Nanobody design against the bacterial UPF0235 protein CA12_25250

Target, UPF0235 protein CA12_25250: MTAAPAATLTVKVVPGASRSAVVGWLGEALKVRVAAPPERGKANAAVLALLAEALGVPQQAVTLAAGPTSPRKTIRVEGLSNTEVRRRLGG

Starting nanobody, numbered sequentially along the chain: QVQLQESGGGLVQAGGSLRLSCAASGTISFIYRMGWYRQAPGKERELVAGITNIGRTNYADSVKGRFTISRDNAKNTVYLQMNSLKPEDTAVYYCAVLTHVTADGSDPYDYWGQGTQVTVSS

Predicted starting complex, target first:
Amino acid sequence: MTAAPAATLTVKVVPGASRSAVVGWLGEALKVRVAAPPERGKANAAVLALLAEALGVPQQAVTLAAGPTSPRKTIRVEGLSNTEVRRRLGG
Amino acid sequence: QVQLQESGGGLVQAGGSLRLSCAASGTISFIYRMGWYRQAPGKERELVAGITNIGRTNYADSVKGRFTISRDNAKNTVYLQMNSLKPEDTAVYYCAVLTHVTADGSDPYDYWGQGTQVTVSS
């Protein structure tokens, strides 16, 4: 029985930007700007929503695995391999 | 800053084919959407086709079945294969890109090319 694929990626977040954007890869981390208020919960939600849209997966497939208070966050993506995540995000 | 360069336009007889290319250059980390618009003399610019980073496509009804959009993410290049061309397809074709993901998908394209003329003779 083969487990469903899952991926993990590191995101570096710049909160408080004028608009949300996936900026690109900086080494092994994906740089993301978010327009949400600097309040921690809102910035995290914005990051997850942005990644779900960019990856083309349901929002519930994208979860925060580590770093809720850190600009460097670990994101888990259900349904995609690490290779597929990199391919979809231009990495 | 992103610069866009279209190529592949020209004069073709009705029923013929052309393939447009648009390469994006400059300071590029990520391109979410790429698309083609066209503008005929005296008309408003209209969307022809769009494609997202994951390959989801959309087409104007007037070109469905005849035009195919594709992209090469490694080259930051978008293509428009135009088959079964009609005189009504005569226009300047513009490449456009959107360099950020929006949660609601409503943002307008933020960079535009200079345009390439496509002329379809009867």

All structures and effects described here were computed with a structural model and, though plausible, have not been checked by experiment.

1. Nanobody Asp104, a CDR3 residue with no lasting hold on the target, was mutated to Gly. Predicted binding was improved, and the mutation was kept. Gly104 made no regular contact either, so the interface did not explain the gain.

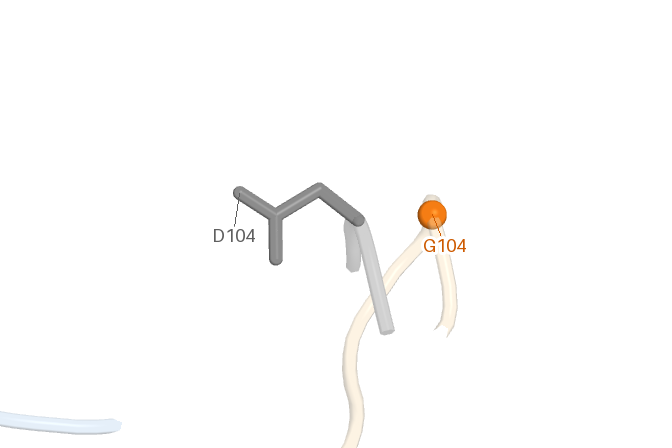
Asp104 to Gly, with the old side chain gray and the new one orange; target residues, blue in close-ups, are too distant to appear. Dashes in these pictures mark polar contacts in a single prediction; the text follows the consensus of the predictions, so the two can differ.

2. In CDR1, Phe30 went to Asp and Tyr32 to Ser. Phe30 had rested against target Val22 and Leu89, while Tyr32 lay against target Glu53 and hydrogen-bonded to it. The pair came out far behind in the prediction and was dropped. The model could not place the nanobody reliably, perhaps because two aromatic rings were gone and a charge faced a hydrophobic patch.

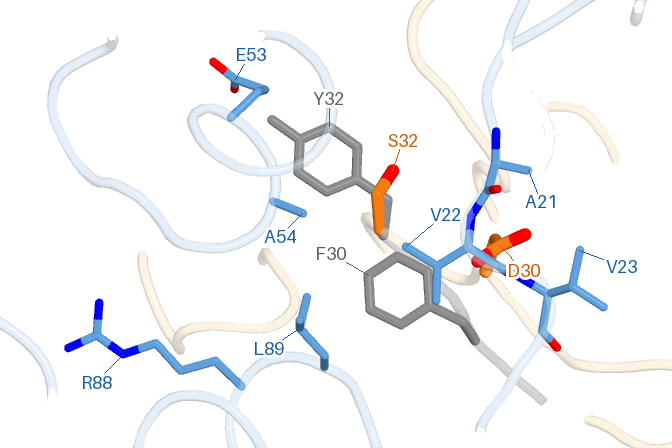
Phe30 to Asp and Tyr32 to Ser, overlaid on the earlier pose near target Val22, Glu53 and Leu89.

3. Phe30 to Ser replaced the ring next to target Val22 and Leu89, and Ala103 to Leu enlarged a CDR3 residue that grazed target Glu53. Predicted binding was greatly reduced, and neither was kept. No clear binding position emerged. Loss of the ring's hydrophobic contact was a plausible cause, though the mutations were not separated.

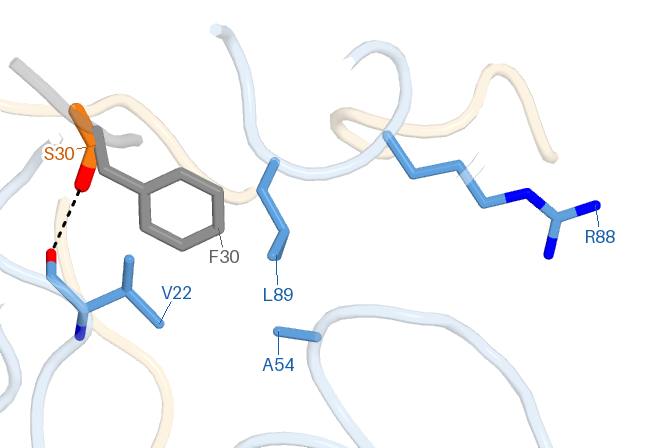
Phe30 to Ser, with target Val22, Ala54, Arg88 and Leu89.

4. Tyr32 was mutated to Gln and His100, in CDR3, to Leu. Their rings had touched and hydrogen-bonded to target Glu53 and Arg19, respectively. The step was predicted to weaken binding sharply and was discarded. The modelled complex was uncertain, but Leu has no side-chain hydrogen bond to offer, and flexible Gln may have been a poor substitute for a flat ring.

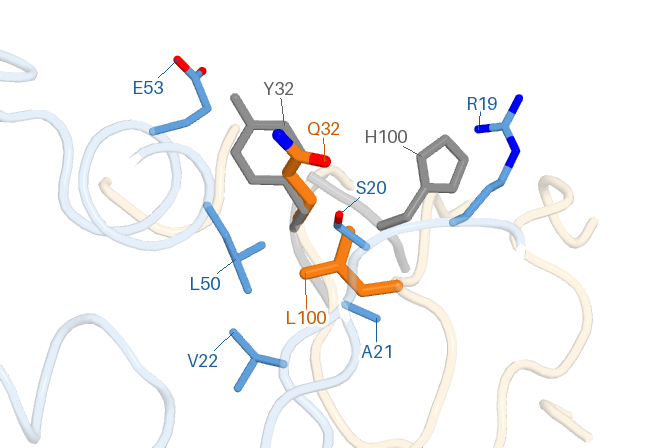
Tyr32 to Gln and His100 to Leu, overlaid on the earlier pose near target Arg19 and Glu53.

5. Ile54 to Asn altered a CDR2 residue lying against target Arg88. Val101 to Ile enlarged a CDR3 residue that met target Leu50 and Glu53 and shared a backbone hydrogen bond with target Ser20. The variant fell far behind in the prediction and was set aside. It had no dependable placement; polar Asn may have lost nonpolar contact, or the extra carbon of Ile may have crowded a snug site.

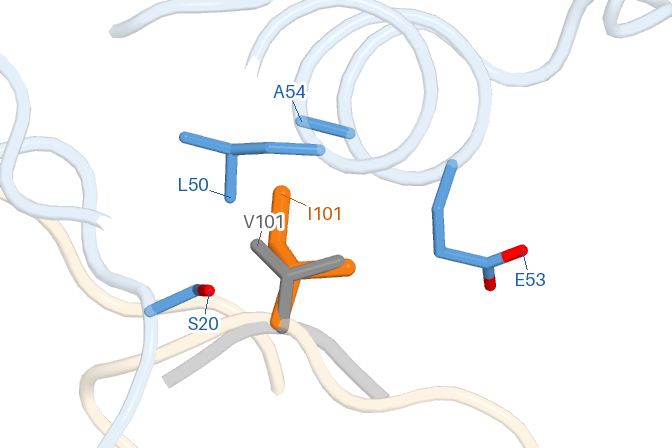
Val101 to Ile, overlaid on the earlier pose near target Ser20, Leu50 and Glu53.

6. In CDR3, Thr99 went to Ile and Ala103 to Leu. The old residues had only brushed target Ala21 and Glu53, respectively. This variant came out ahead in the prediction and became the best design so far. Ile99 still hardly reached target Ala21, whereas Leu103 settled against target Glu53, probably along the carbon stretch of its side chain. Either mutation could have helped, and the result pointed to Ser30 as the likelier problem in step 3.

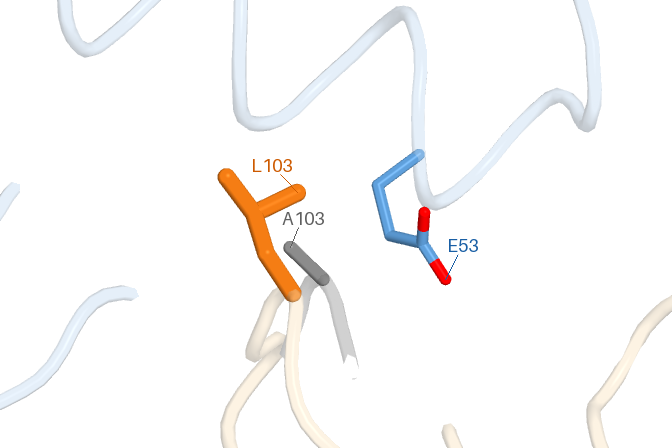
Ala103 to Leu, with target Glu53.

7. Ile54, by now against target Leu55 and Arg88, was mutated to Gln, and His100, against target Arg19 and Ala21, to Glu. Predicted binding dropped steeply, so both were rejected. The model found no convincing arrangement. An acid near target Arg19 might seem attractive, but apparently could not make up for losing the His ring, the hydrophobic Ile, or both.

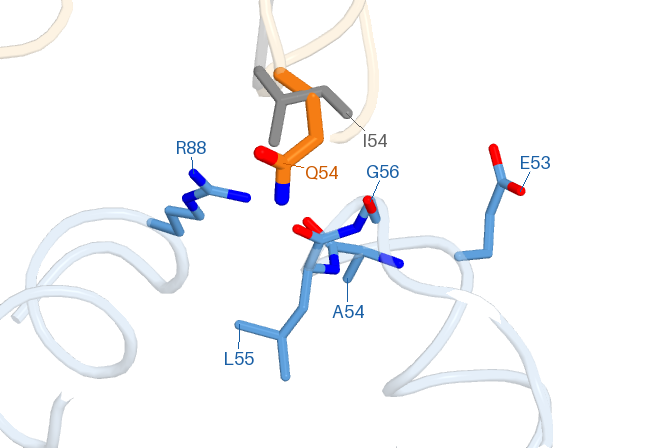
Ile54 to Gln, overlaid on the earlier pose near target Leu55 and Arg88.

8. Ser29 to Gln, in CDR1, was combined with Ile54 to Val. Ser29 had hydrogen-bonded to the backbone of target Val23, and Ile54 had leaned on target Leu55 and Arg88. The pair was predicted to strengthen binding and was carried forward. Gln29 lay over target Gly24 and hydrogen-bonded to the backbone of target Trp25, while Val54 kept both neighbours and added target Gly56. The longer reach of Gln or a closer fit of the smaller Val could have accounted for the gain.

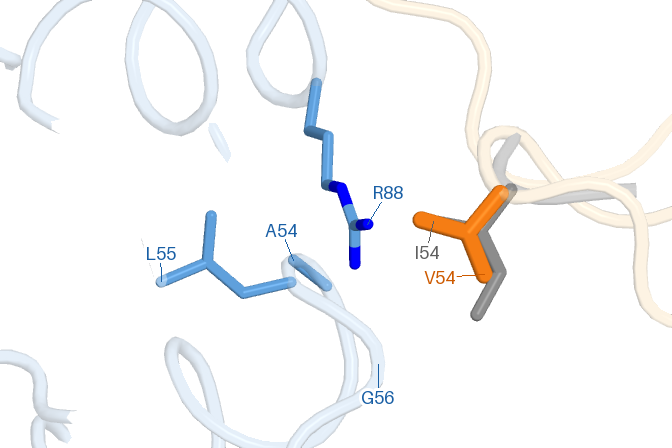
Ile54 to Val, with target Leu55, Gly56 and Arg88.

9. In CDR3, Leu98 was changed to Pro and Pro108 to Ala. Leu98 had skimmed target Arg19, and the backbone of Pro108 had hydrogen-bonded to that same residue. Predicted binding was much reduced, and the variant was dropped. Its position on the target was unresolved. Proline restricts the backbone, so adding one and removing another may have reshaped the loop.

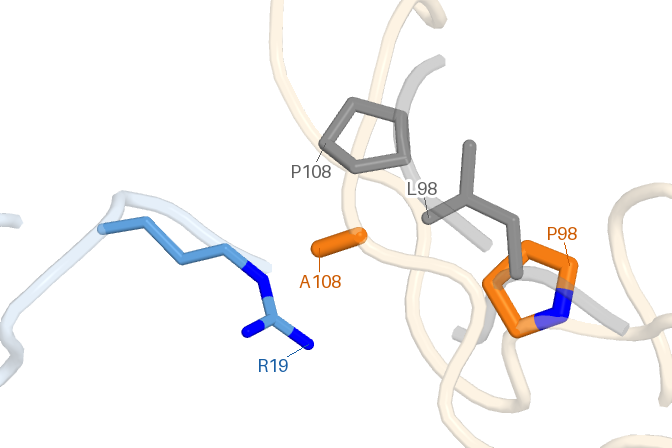
Leu98 to Pro and Pro108 to Ala, with target Arg19.

10. Gln29 to Ser and Leu103 to Ala restored two starting residues. Gln29 had engaged target Gly24 and Trp25, and Leu103 had covered target Ala49 and Glu53. The prediction put this variant far behind, so Gln and Leu stayed. No reliable complex was obtained. The longer side chains probably supported the interface, though the size of the loss was unexplained, since the starting design had managed without them.

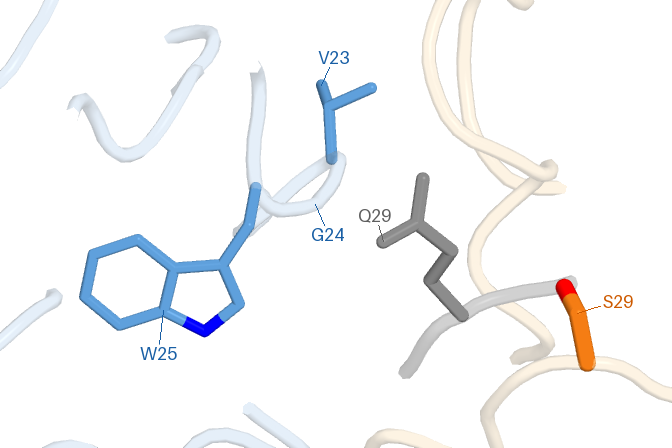
Gln29 to Ser, with target Val23, Gly24 and Trp25.

11. Phe30, seated on target Val22 and Leu89, went to Tyr, and Pro108, whose backbone bonded to target Arg19, went to Ile. Predicted binding was reduced, and the pair was not kept. Both new residues preserved the old contacts, leaving no visible cause. An added hydroxyl in hydrophobic surroundings or a looser CDR3 might have been responsible.

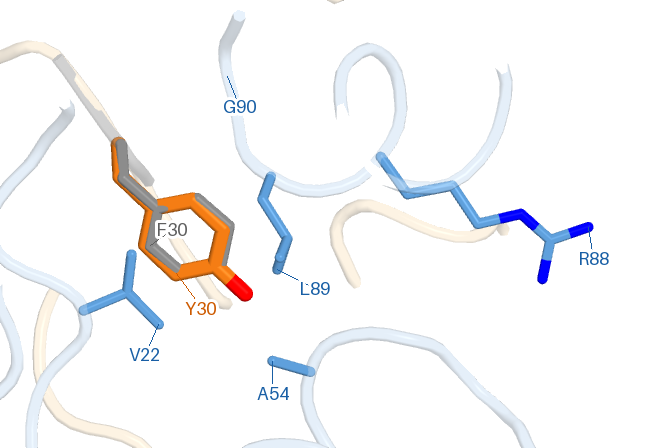
Phe30 to Tyr, with target Val22, Arg88 and Leu89.

12. Val54 to Ser and Leu103 to Ala shortened two side chains, the first touching target Leu55, Gly56 and Arg88, the second target Ala49 and Glu53. Together they were predicted to weaken binding greatly and were discarded. The nanobody could not be positioned with confidence, plausibly because it had lost nonpolar surface in two loops at once.

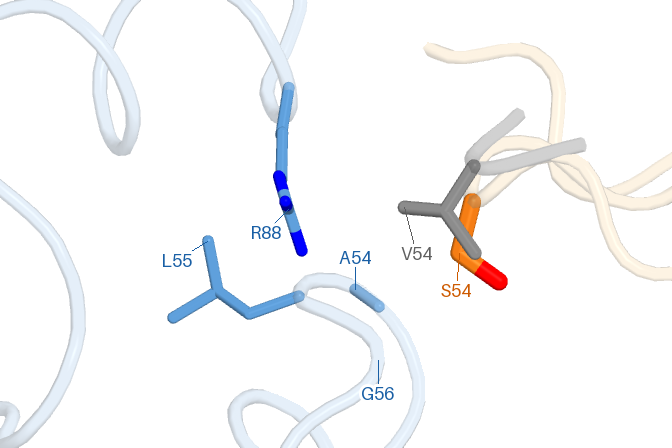
Val54 to Ser, overlaid on the earlier pose near target Leu55, Gly56 and Arg88.

13. Arg56 in CDR2 and Thr102 in CDR3 were each mutated to Asn. Both had made glancing contact with target Glu53, and Arg56 also with target Gly56 and Val57. The variant came out far behind in the prediction and was rejected. Its placement was uncertain, and such light contacts did not explain so large a loss. Attraction between nanobody Arg56 and the negatively charged target Glu53 may have mattered.

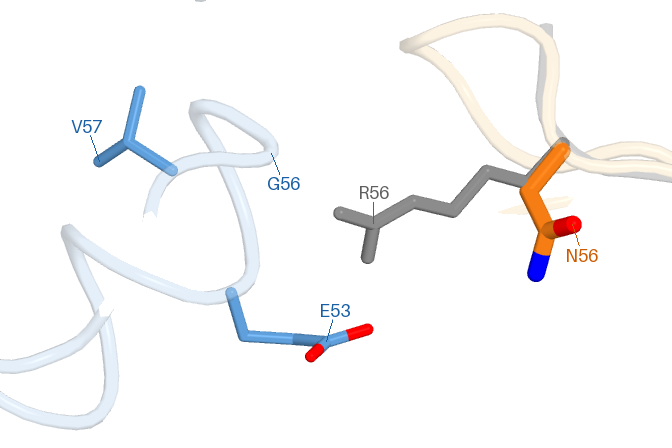
Arg56 to Asn, overlaid on the earlier pose near target Glu53, Gly56 and Val57.

14. Gln29 went to Trp and His100 to Glu. Gln29 had spanned target Gly24 to bond with the backbone of target Trp25, and His100 had touched and hydrogen-bonded to target Arg19. Predicted binding was heavily reduced, and neither was retained. The model gave no trustworthy contacts. Glu100 was a suspect, as in step 7, but bulky Trp might also have fitted poorly along the target strand.

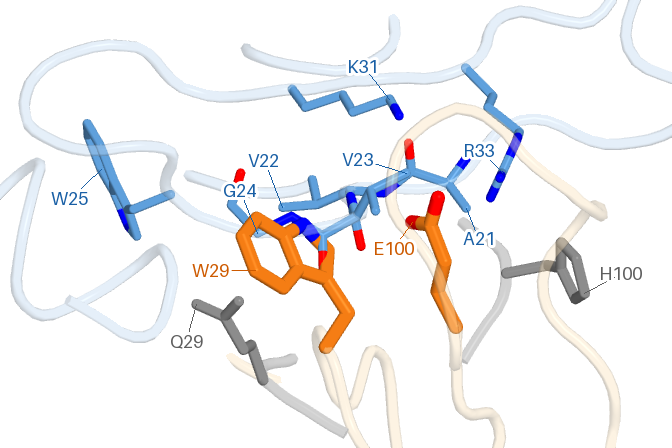
Gln29 to Trp and His100 to Glu, overlaid on the earlier pose near target Ala21, Gly24 and Trp25.

15. Val101 to Asn was paired with Asp110 to Thr, both in CDR3. Val101 had contacted target Leu50, Glu53 and the Ser20 backbone, and Asp110 had formed a salt bridge with target Arg19. The step was predicted to weaken binding severely and was dropped. No well-defined complex resulted. Thr could not supply the bridge's charge, and polar Asn was probably a poor partner for target Leu50.

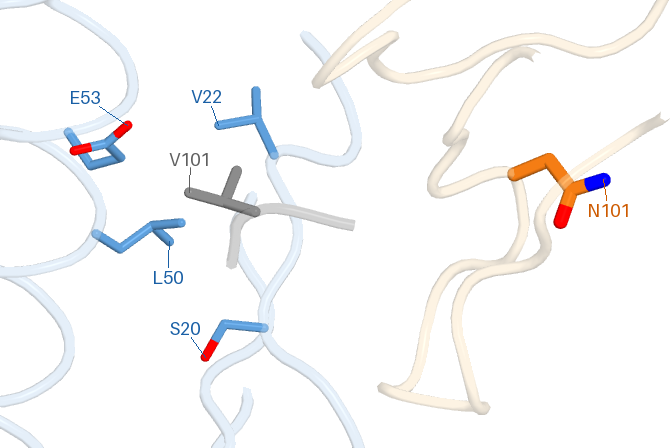
Val101 to Asn, overlaid on the earlier pose near target Ser20, Leu50 and Glu53.

16. Gly104 was returned to Asp, and Asp107 was mutated to Tyr. Neither CDR3 residue had been in regular contact with the target. Predicted binding was improved, making this the best design so far. The new residues formed no lasting contacts either, so any effect was presumably indirect, through loop shape or charge placement. Because Asp104 had been less favorable in step 1, Tyr107 or the combination seemed the likelier source.

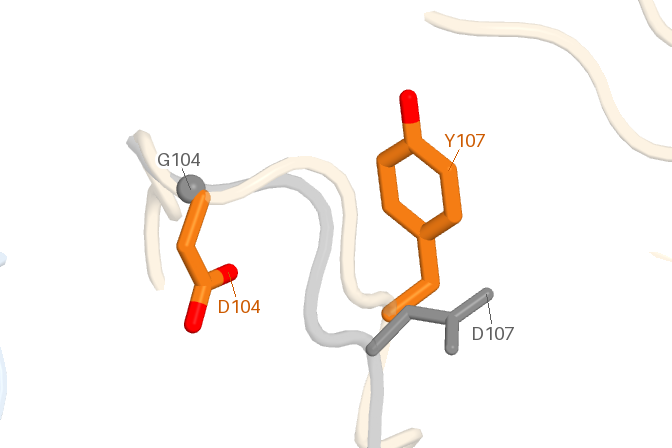
Gly104 to Asp and Asp107 to Tyr, with no target residue near enough to draw.

17. Phe30, on target Val22 and Leu89, was changed to Leu, and Thr102, just reaching target Glu53, to Arg. The pair landed far behind in the prediction and was not kept. Leu30 retained both partners and Arg102 grazed target Arg19, but nanobody His100 and Pro108 lost their hydrogen bonds to that arginine. The new positive charge may have displaced it, although losing the Phe ring could also have contributed.

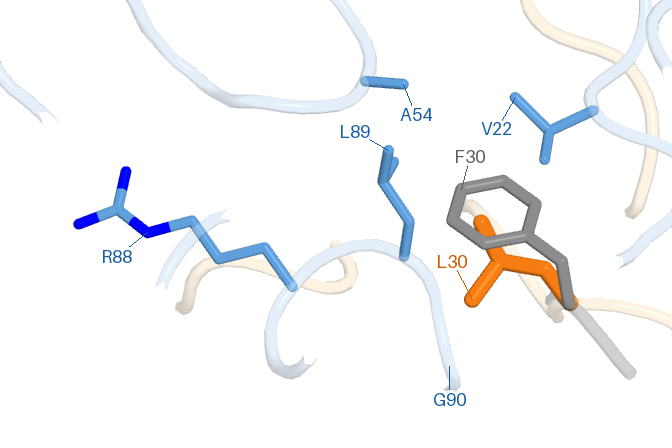
Phe30 to Leu, with target Val22, Arg88 and Leu89.

The best design overall came from step 16: QVQLQESGGGLVQAGGSLRLSCAASGTIQFIYRMGWYRQAPGKERELVAGITNVGRTNYADSVKGRFTISRDNAKNTVYLQMNSLKPEDTAVYYCAVLIHVTLDGSYPYDYWGQGTQVTVSS

It carried Ser29 to Gln, Ile54 to Val, Thr99 to Ile, Ala103 to Leu and Asp107 to Tyr. Its predicted binding was greatly improved over the start, and its interface was modelled with confidence.

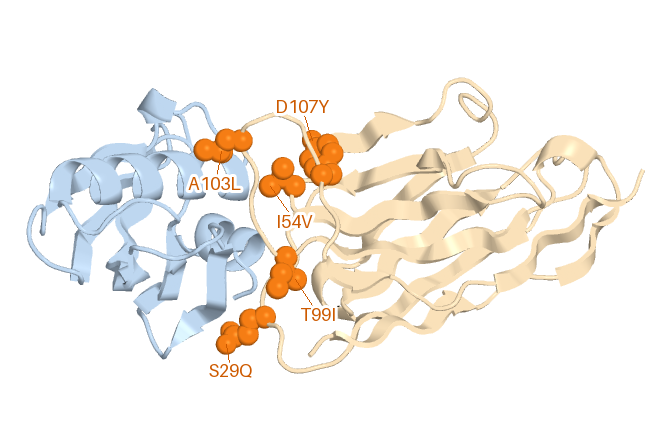
The final complex, with the target pale blue, the nanobody pale orange and side chains that differ from the start as orange spheres.

The predictions favored a binder that surrounded two charged target residues. Target Arg19 was held by hydrogen bonds from nanobody His100 and the Pro108 backbone, and by a salt bridge from Asp110. Target Glu53 took a hydrogen bond from nanobody Tyr32, a salt bridge from Arg56 and nonpolar contact from Val101 and Leu103.

Elsewhere, they favored the plain aromatic ring of Phe30 on target Val22 and Leu89, compact hydrophobic Val54 beside target Leu55, Gly56 and Arg88, and Val101 on target Leu50. Amide side chains suited the target's exposed backbone, with nanobody Gln29 bonding to target Trp25, and nanobody Asn53, which was never varied, to target Ala54 and Arg88.

The predictions disfavored variants with polar residues at nanobody positions 30, 54 or 101, any tested replacement of Phe30, Tyr32, His100 or Val101, loss of the charge at 56 or 110, rearranged CDR3 prolines, or a new positive charge near target Arg19. These mutations all came in pairs, so each single-position preference remained an inference.